# Designing an antibody Fv against a Megamonas DUF1659 protein

The site on this DUF1659 domain-containing protein from Megamonas mixes oily side chains with charged residues and polar backbone, across helix, strand and loop. A binder has to displace water from that surface without leaving buried polar groups unpaired. All structures and outcomes here are computed predictions, not assay results.

Target sequence: MAVKKNAECEIIIKVETGTTSTGKASYSSRSFGYINPSLAEDDILDIGQKIAGLQKYNLGSVNRQDTAEIAAE

Starting Fv: VH: EVQLVQSGAEVKKPGSSVKVSCKASGGNLRYDGISWVRQAPGQGLEWMGAILSLFKSTNYAQKFQGRVTITADESTSTAYMELSSLRSEDTAVYYCARIFILRNFIDYWGQGTLVTVSS VL: NFMLTQPHSVSESPGKTVTISCTRSSGSIDSKEVQWYQQRPGSAPTTVIYEGSKRFSGVPDRFSGSIDSSSNSASLTISGLKTEDEADYYCQSNDDKRRVWIFGGGTKLTVL

Backbone model:
């Protein structure tokens, strides 16, 4: 049976930092490692919202990126 | 301004365990991390591990994996580092330090806790 | 993981300038991941530089940090040396996943 090994989780948030030449919101990405890979999506969203709030930015999106080695048990 | 106040010095026998506390005031352990760094007499700084409560993660240096446990109590703003199976070479000053999680650097250090391991 | 190598000691006279190097053994040095700490005798460390070149609150502007990607190193420069600058100085960086914290061996600065 296959298992995940060395799982890692990173949160990537997009925050509004300006305006494009056509007047639409301009976004920057911020990424944060050290996230517990076992967290559910509600927790990930909550973390992203808190980070954006601490930085005083309008939040565009919260994304997670997971990596892991897949190996035999 | 954040202050980190550590528990007092300890004298331990080989084979026993020590648990050092680190109470943060003026900060918020729910949003920041605590790193643990030790310094043997006349030696440099050695990273042991860290807890990042916001990210629900704890990381340890490979050298201490299996002997160190780092925890935090957010309700009392206190972090703990427990080192087991003590040996004489574990004699050191143990520091806690706050990680400013948004920029990922240590901004404030505790005063240090001397742990002496003698037979 | 990688190592951060610092000279064991440096010395210089008051009023002069000293530079302390910190060379990363493998992988590229990243300015966003380099910090410098000062430890005076008998005291806890204090943060001097973060993100390669940014001074922490209250640090005099005679302290500066820089990165040299060609030599894969960071430098702490202290100009206008004062006797209170006599201390041990440590560089520190993280692995590319920001999970492991690596300290340099430390440099003892003597102000003669």
């Amino acid at each position: 049976m296959a298992v995940k090994k060395n799982a890692e989780c990173e949160i990537i948030i997009k925050v509004e930092t300006g305006t494009t030449s056509t007047g639409k919101a301009s976004y920057s990405s911020r990424s944060f490692g050290y996230i517990n890979p076992s967290l559910a999506e509600d927790d990930i969203l909550d973390i992203g919202q808190k980070i954006a709030g601490l930085q005083k930015y309008n939040l565009g999106s919260v994304n997670r990126q997971d990596t892991a080695e897949i190996a035999a048990e | 301004e954040v202050q980190l106040v550590q528990s007092g010095a300890e004298v331990k026998k080989p084979g026993s365990s020590v648990k050092v506390s680190c109470k943060a005031s003026g900060g918020n352990l729910r949003y920041d991390g605590i790193s643990w760094v030790r310094q043997a007499p006349g030696q440099g700084l050695e990273w042991m591990g860290a807890i990042l409560s916001l990210f629900k993660s704890t990381n340890y240096a490979q050298k201490f994996q299996g002997r160190v446990t780092i925890t935090a109590d957010e309700s009392t703003s206190t972090a703990y580092m427990e080192l087991s199976s003590l040996r004489s070479e574990d004699t050191a000053v143990y520091y806690c330090a706050r990680i400013f999680i948004l920029r990922n650097f240590i901004d404030y250090w505790g005063q240090g806790t001397l742990v002496t391991v003698s037979s | 993981n990688f190592m951060l190598t610092q000279p064991h000691s440096v010395s210089e006279s008051p009023g002069k300038t000293v530079t302390i190097s910190c060379t990363r053994s493998s992988g590229s040095i990243d300015s966003k991941e380099v910090q410098w700490y000062q430890q005076r005798p008998g005291s806890a460390p204090t943060t001097v530089i973060y993100e390669g070149s940014k001074r922490f609150s209250g640090v005099p502007d005679r302290f500066s940090g820089s990165i040299d990607s060609s030599s894969n190193s960071a430098s702490l420069t202290i100009s206008g040396l004062k006797t209170e600058d006599e201390a041990d100085y440590y560089c520190q960086s993280n692995d590319d996943k920001r999970r492991v914290w690596i300290f340099g061996g430390g440099t003892k600065l003597t102000v003669l």

Numbering runs sequentially along each chain and follows no antibody scheme; VH and VL mark binder residues. The starting design has no reliably modelled position on the target. Each round mutates the best design so far and is compared with it, and only improvements are kept.

## Round 1: VH Ser57→Leu, VL Arg98→Val

Together, these mutations are predicted to weaken binding. They replace polar side chains in CDR-H2 and CDR-L3 with hydrocarbon, but neither design docks convincingly, so contacts cannot explain the loss.

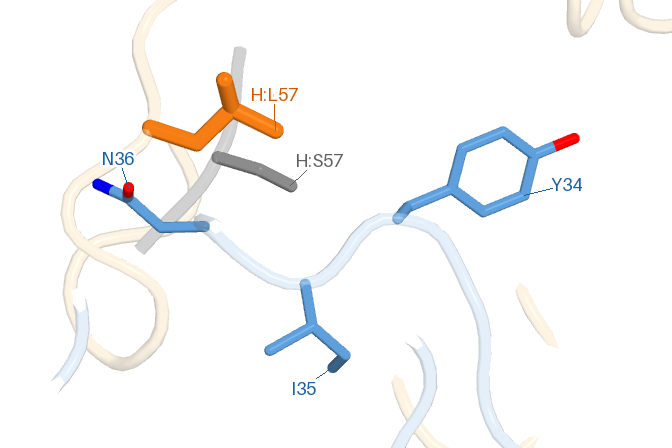
VH Ser57→Leu, with the old side chain in gray, the new one in orange, and target Tyr34, Ile35 and Asn36 in blue. The close-ups each come from a single predicted structure, whose polar contacts are dashed; a bond that most other predictions lack is treated as absent in the text.

## Round 2: VH Leu52→Gln, VH Leu102→Val, VL Arg98→Leu

Predicted affinity goes down with this trio. CDR-H2 becomes more polar, CDR-H3 loses bulk and CDR-L3 loses a charge. The binding geometry remains uncertain, and the starting design stays.

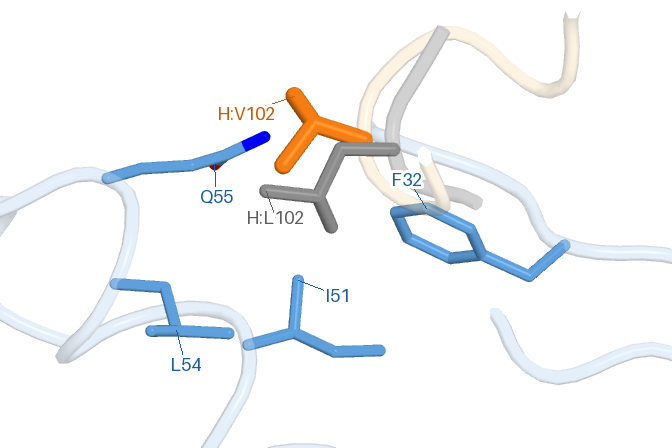
VH Leu102→Val beside target Phe32, Ile51, Leu54 and Gln55.

## Round 3: VH Leu52→Phe

The VH Leu52→Phe variant has higher computed affinity than the starting design and is carried forward. The Fv now takes a defined position, with VH Phe52 in CDR-H2 resting against target loop residue Tyr34. A flat aromatic ring plausibly supports that tyrosine better than branched leucine does.

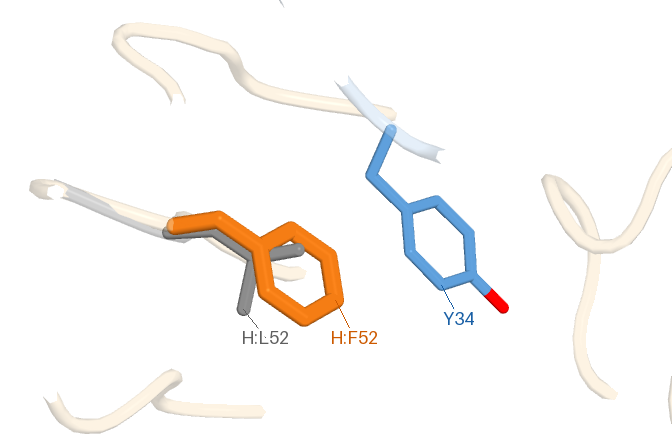
VH Leu52→Phe beside target Tyr34.

## Round 4: VH Phe52→Asp, VH Phe55→Leu, VH Lys56→Arg

This variant is expected to lose a great deal of affinity. Beforehand, VH Phe52 meets target Tyr34, while VH Phe55 nestles among target Phe32, Tyr34, Ile35, Ile47 and Ile51 and forms a backbone hydrogen bond with Asn36. VH Lys56 contacts target Asn36 and Leu39. Afterwards, no reliable placement remains. Removing two rings from a hydrophobic patch is a likely cause, though the mutations cannot be separated.

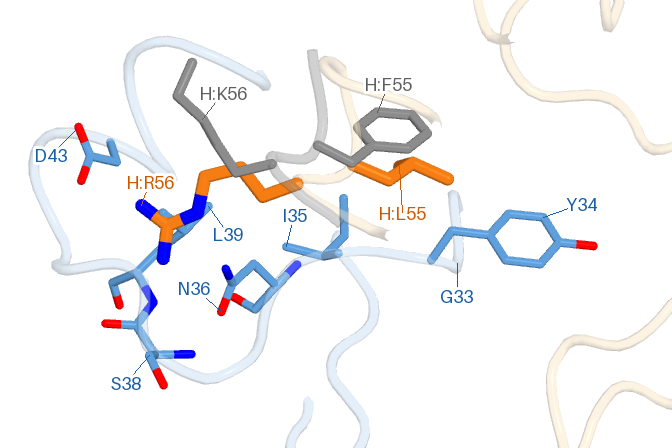
VH Phe55→Leu and Lys56→Arg, overlaid on the earlier design's pose, near target Tyr34, Ile35, Asn36, Leu39 and Asp43.

## Round 5: VH Ile101→Glu

With VH Ile101→Glu, the Fv is predicted to bind far less readily. The CDR-H3 isoleucine only grazes target Phe32, yet the variant no longer docks convincingly. So light a contact hardly explains the loss; the charge may be costly to bury, or may disturb the loop.

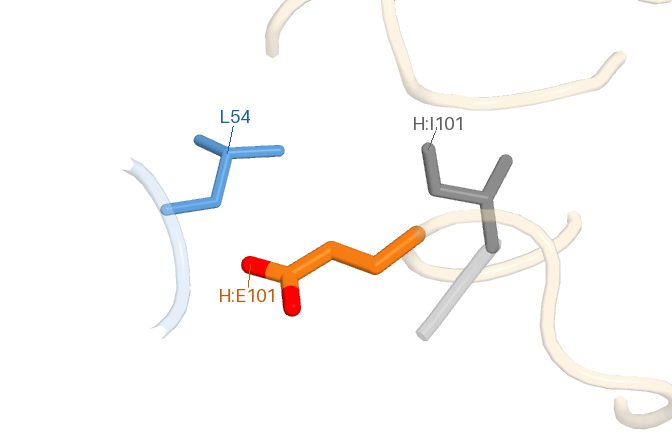
VH Ile101→Glu, overlaid on the earlier design's pose, with target Leu54.

## Round 6: VH Asn104→Ile, VL Trp101→Met

This pair weakens modelled binding. VH Asn104 originally brushes target Tyr34, and VL Trp101 hydrogen-bonds to it; the variant's placement is uncertain. Methionine lacks tryptophan's ring NH donor, which may contribute.

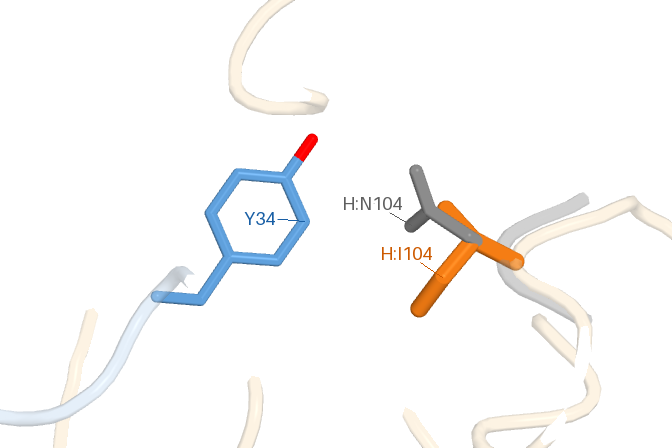
VH Asn104→Ile beside target Tyr34.

## Round 7: VH Tyr31→Phe, VH Leu102→Glu, VL Arg99→Glu

Predicted affinity drops sharply with these mutations. Before them, VH Tyr31 lies against target Lys50 and Leu54, VH Leu102 against target Phe32, Leu54 and Gln55, and VL Arg99 against target Glu8 and Tyr34. The variant has no dependable arrangement. Both glutamates look poorly matched, since one would face a largely oily surface and the other a like charge.

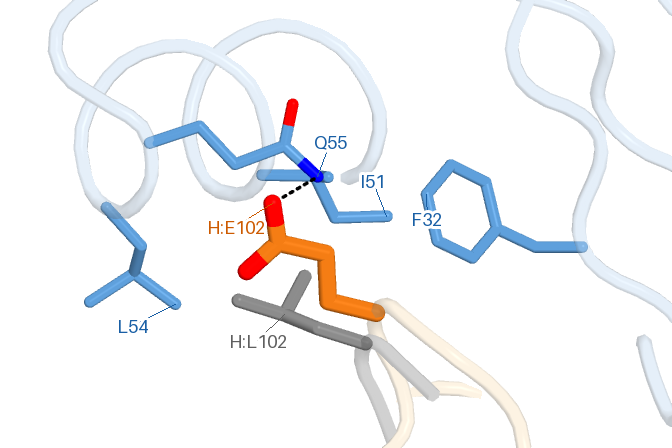
VH Leu102→Glu with target Phe32, Ile51, Leu54 and Gln55.

## Round 8: VL Asn94→Asp, VL Asp96→Gln, VL Lys97→Arg

This variant's computed affinity is far higher than that of the best design so far, and all three CDR-L3 mutations are kept. VL Asp94 retains the hydrogen bond to target Tyr34. VL Gln96 bonds to the backbone of target Gly33 and leans on Tyr34, whereas aspartate has no lasting contact. VL Arg97 forms a salt bridge with target Glu8, which lysine only skims. Longer reach probably helps, but this round isolates no single mutation.

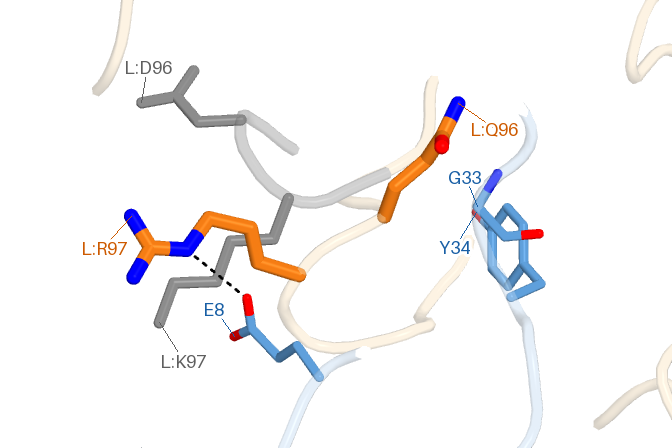
VL Lys97→Arg and Asp96→Gln with target Glu8, Gly33 and Tyr34.

## Round 9: VH Tyr31→Ile, VL Asp94→Asn

The double mutant is expected to lose much of its affinity. VH Ile31 still meets target Leu54, but VL Asn94 loses the hydrogen bond to target Tyr34, while VL Gln96 adds contact with target Gly33. Asparagine does make that bond before round 8, so its effect seems to depend on its surroundings. The missing CDR-H1 ring may also matter.

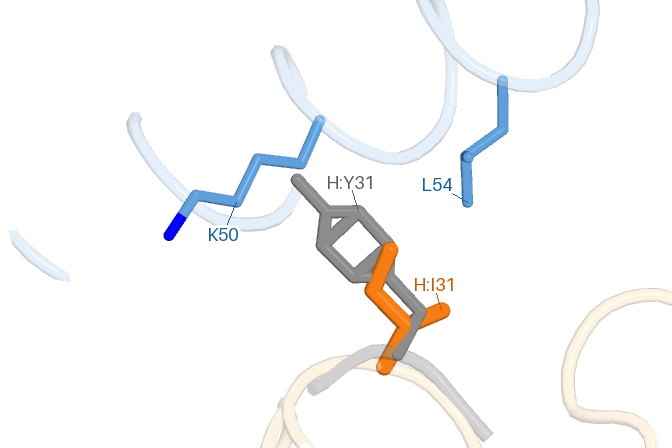
VH Tyr31→Ile beside target Lys50 and Leu54.

## Round 10: VL Asp94→Val

Carrying VL Asp94→Val, the Fv is predicted to bind less readily. The hydrogen bond to target Tyr34 gives way to a glancing contact, as valine has no polar side-chain group. New packing between VH Lys56 and target Asn36 apparently fails to compensate.

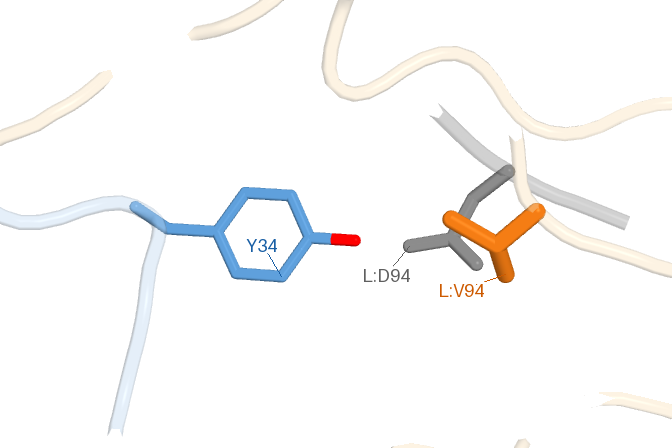
VL Asp94→Val beside target Tyr34.

## Round 11: VH Leu54→Ile, VL Arg99→Met

These two mutations greatly weaken predicted binding. VH Leu54 sits against target helix residues Ile47 and Lys50, whereas isoleucine only grazes them and Ile51. VL Met99 keeps arginine's contact with target Tyr34. Branching nearer the backbone may spoil the fit to the helix, although the lost charge could also count.

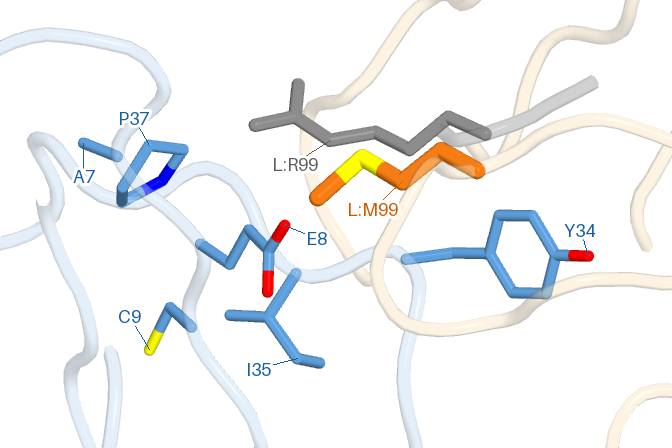
VL Arg99→Met near target Ala7, Glu8, Tyr34 and Pro37.

## Round 12: VL Gln96→Asp

Computed affinity falls steeply with this reversion. Aspartate loses both the hydrogen bond to the backbone of target Gly33 and the contact with Tyr34; VH Leu102 also leaves target Leu54. This isolates the value of glutamine, which probably lies in its extra length and its amide donor.

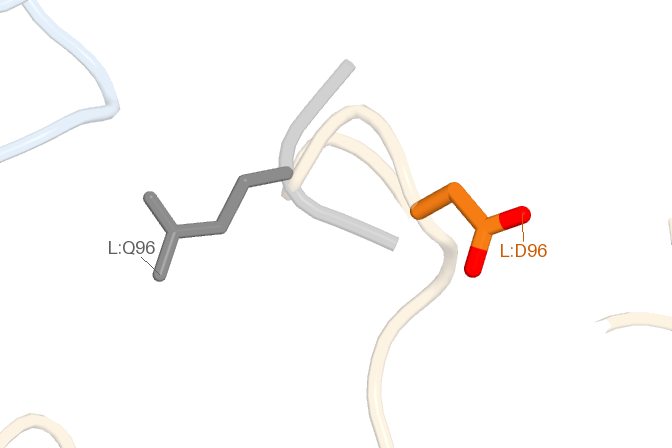
VL Gln96→Asp, with the old binder overlaid on the new pose and no target residue close enough to draw.

## Round 13: VH Ser57→Asn, VL Gln96→Glu, VL Arg97→Lys

This variant has lower predicted affinity than the best design so far. VH Asn57 keeps serine's bond to the backbone of target Tyr34 and extends its packing from Asn36 to Tyr34 and Ile35. However, VL Glu96 makes no lasting contact, and VL Lys97 loses the salt bridge to target Glu8. Glutamate matches glutamine's length but lacks its donor, suggesting that reach alone is insufficient.

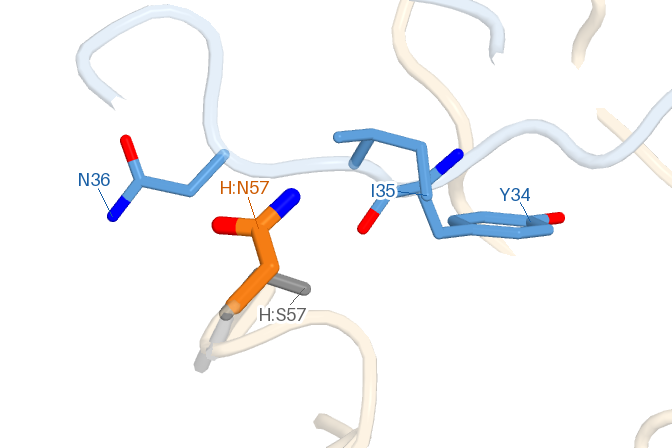
VH Ser57→Asn with target Tyr34, Ile35 and Asn36.

## Round 14: VH Phe55→Ile, VL Gln96→Trp, VL Arg99→Tyr

The triple mutant is expected to suffer a large loss of affinity. All three original residues touch target Tyr34, with VH Phe55 also reaching target Phe32, Ile35 and Ile47, and VL Gln96 bonding to target Gly33. The variant cannot be placed reliably. It may underfill the hydrophobic patch while crowding the loop with bulky rings.

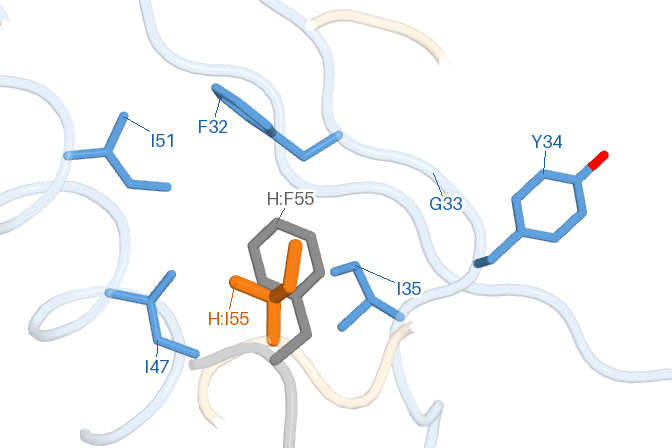
VH Phe55→Ile among target Phe32, Tyr34, Ile35, Ile47 and Ile51.

## Round 15: VH Phe52→Ile, VH Phe105→Tyr, VL Asp94→Asn

With these mutations, the Fv is modelled to bind much less readily. VH Ile52 still meets target Tyr34, but VL Asn94 loses its hydrogen bond there. Neither ring at VH 105 holds a target contact. Elsewhere, VH Leu54, Ser57 and Leu102 lose packing against target Ile47, Asn36 and Leu54, respectively. These losses seem to outweigh the gains, including a salt bridge from VH Lys56 to target Asp43.

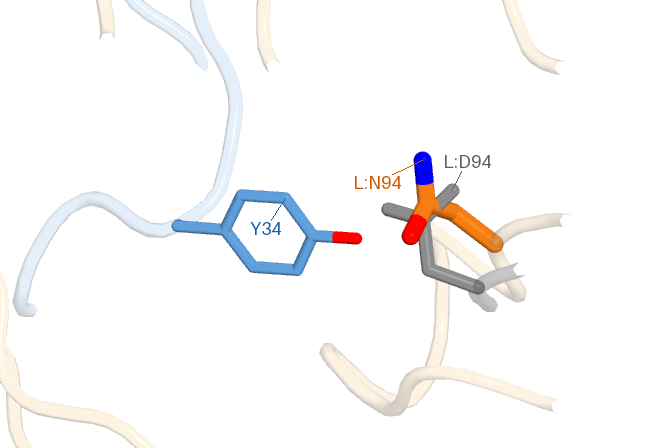
VL Asp94→Asn beside target Tyr34.

## Round 16: VH Phe52→Met, VL Trp101→Phe

This pair is predicted to weaken binding severely. Both new residues touch target Tyr34, but VL Phe101 cannot supply tryptophan's hydrogen bond. Other contacts shift: VH Leu102 trades target Gln55 for Ile51, and VH Leu54 leaves target Ile47. Merely surrounding the tyrosine with nonpolar groups appears inadequate.

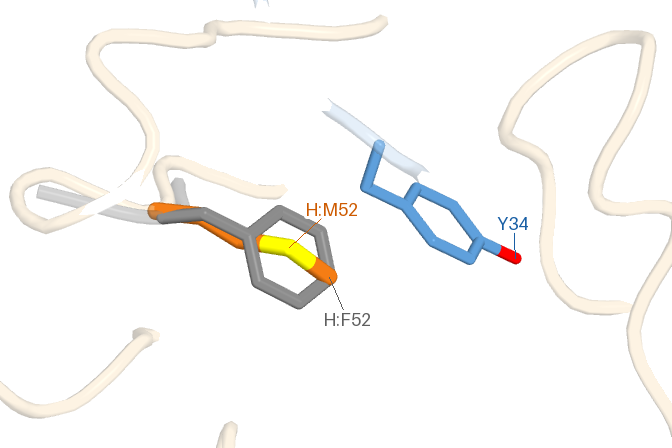
VH Phe52→Met beside target Tyr34.

## Round 17: VH Phe55→Leu, VL Arg97→Lys

Predicted affinity goes far down with these two mutations. VH Phe55 originally fills the patch around target Phe32 and Ile47, and VL Arg97 pairs with target Glu8; the variant finds no convincing position. Although both swaps look conservative, leucine's smaller surface and lysine's fewer donors may each be costly.

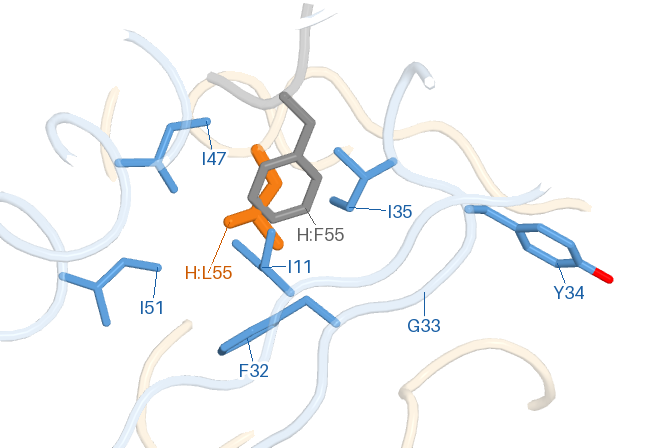
VH Phe55→Leu among target Phe32, Tyr34, Ile35, Ile47 and Ile51.

## Round 18: VH Arg103→Gly, VH Asn104→Leu

This variant has higher computed affinity than the best design so far, and both mutations are kept. VH Arg103 has no stable target partner, while glycine lightly touches target Arg30. VH Leu104 settles against target Phe32 and Tyr34, where asparagine only brushes the tyrosine, and VH Leu102 gains a backbone hydrogen bond to target Arg30. Glycine may let CDR-H3 approach the strand while leucine covers the rings. Hydrophobicity at VH 104 is no guarantee, since isoleucine there accompanies a predicted loss in round 6, alongside a different mutation.

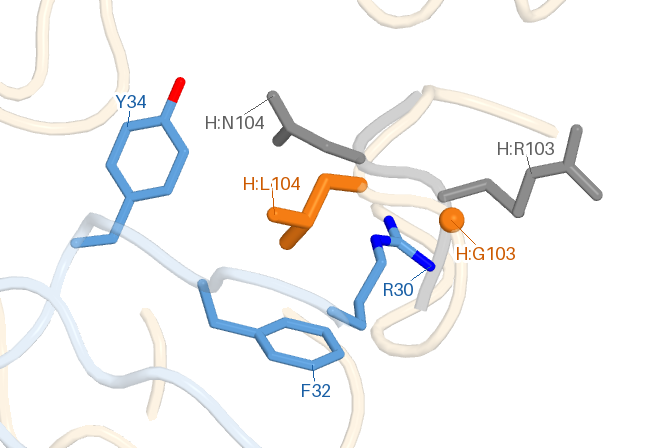
VH Asn104→Leu and Arg103→Gly with target Arg30, Phe32 and Tyr34.

## The resulting design

The round 18 variant is the best overall, carrying VH Leu52→Phe, Arg103→Gly and Asn104→Leu with VL Asn94→Asp, Asp96→Gln and Lys97→Arg. Its predicted binding is far better than the starting design's, with moderate confidence in the modelled interface.

Final Fv: VH: EVQLVQSGAEVKKPGSSVKVSCKASGGNLRYDGISWVRQAPGQGLEWMGAIFSLFKSTNYAQKFQGRVTITADESTSTAYMELSSLRSEDTAVYYCARIFILGLFIDYWGQGTLVTVSS VL: NFMLTQPHSVSESPGKTVTISCTRSSGSIDSKEVQWYQQRPGSAPTTVIYEGSKRFSGVPDRFSGSIDSSSNSASLTISGLKTEDEADYYCQSDDQRRRVWIFGGGTKLTVL

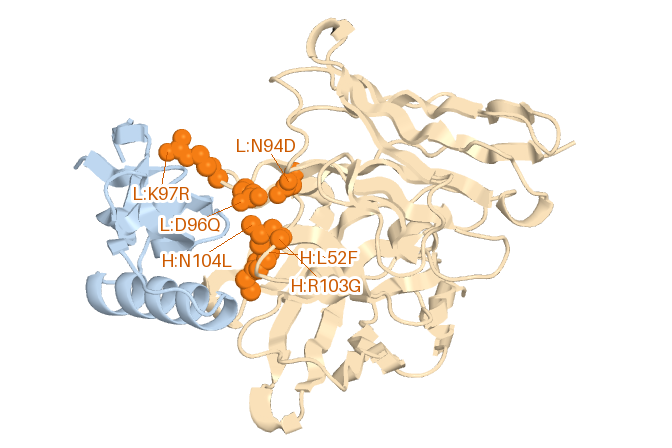
The whole final complex, with the target pale blue, the binder pale orange and side chains that differ from the start as orange spheres.

## What this target wants from a binder

The predictions favor enclosing target Tyr34 with both packing and hydrogen bonds. Single mutations support phenylalanine at VH 52, aspartate at VL 94, and glutamine at VL 96, which reaches the backbone of target Gly33. VL Trp101 adds a hydrogen bond to the tyrosine and VL Arg99 adds packing, while VH Lys56 and Ser57 hold the same target loop.

They also favor well-fitted hydrophobic groups across the target's Phe32 and helix: an aromatic ring at VH 55, tyrosine at VH 31, and leucines at VH 54, 102 and 104, with glycine at VH 103. Arginines suit the acidic strand, where in the final model VL Arg97 pairs with target Glu10 and VL Arg98 with target Glu8. These preferences rest on combined mutations and are less certain individually.

The predictions disfavor acidic residues at VH 101 and VL 96, and probably at VH 102 and VL 99. They also argue against removing hydrogen-bond partners of target Tyr34, or assuming that conservative swaps preserve the fit.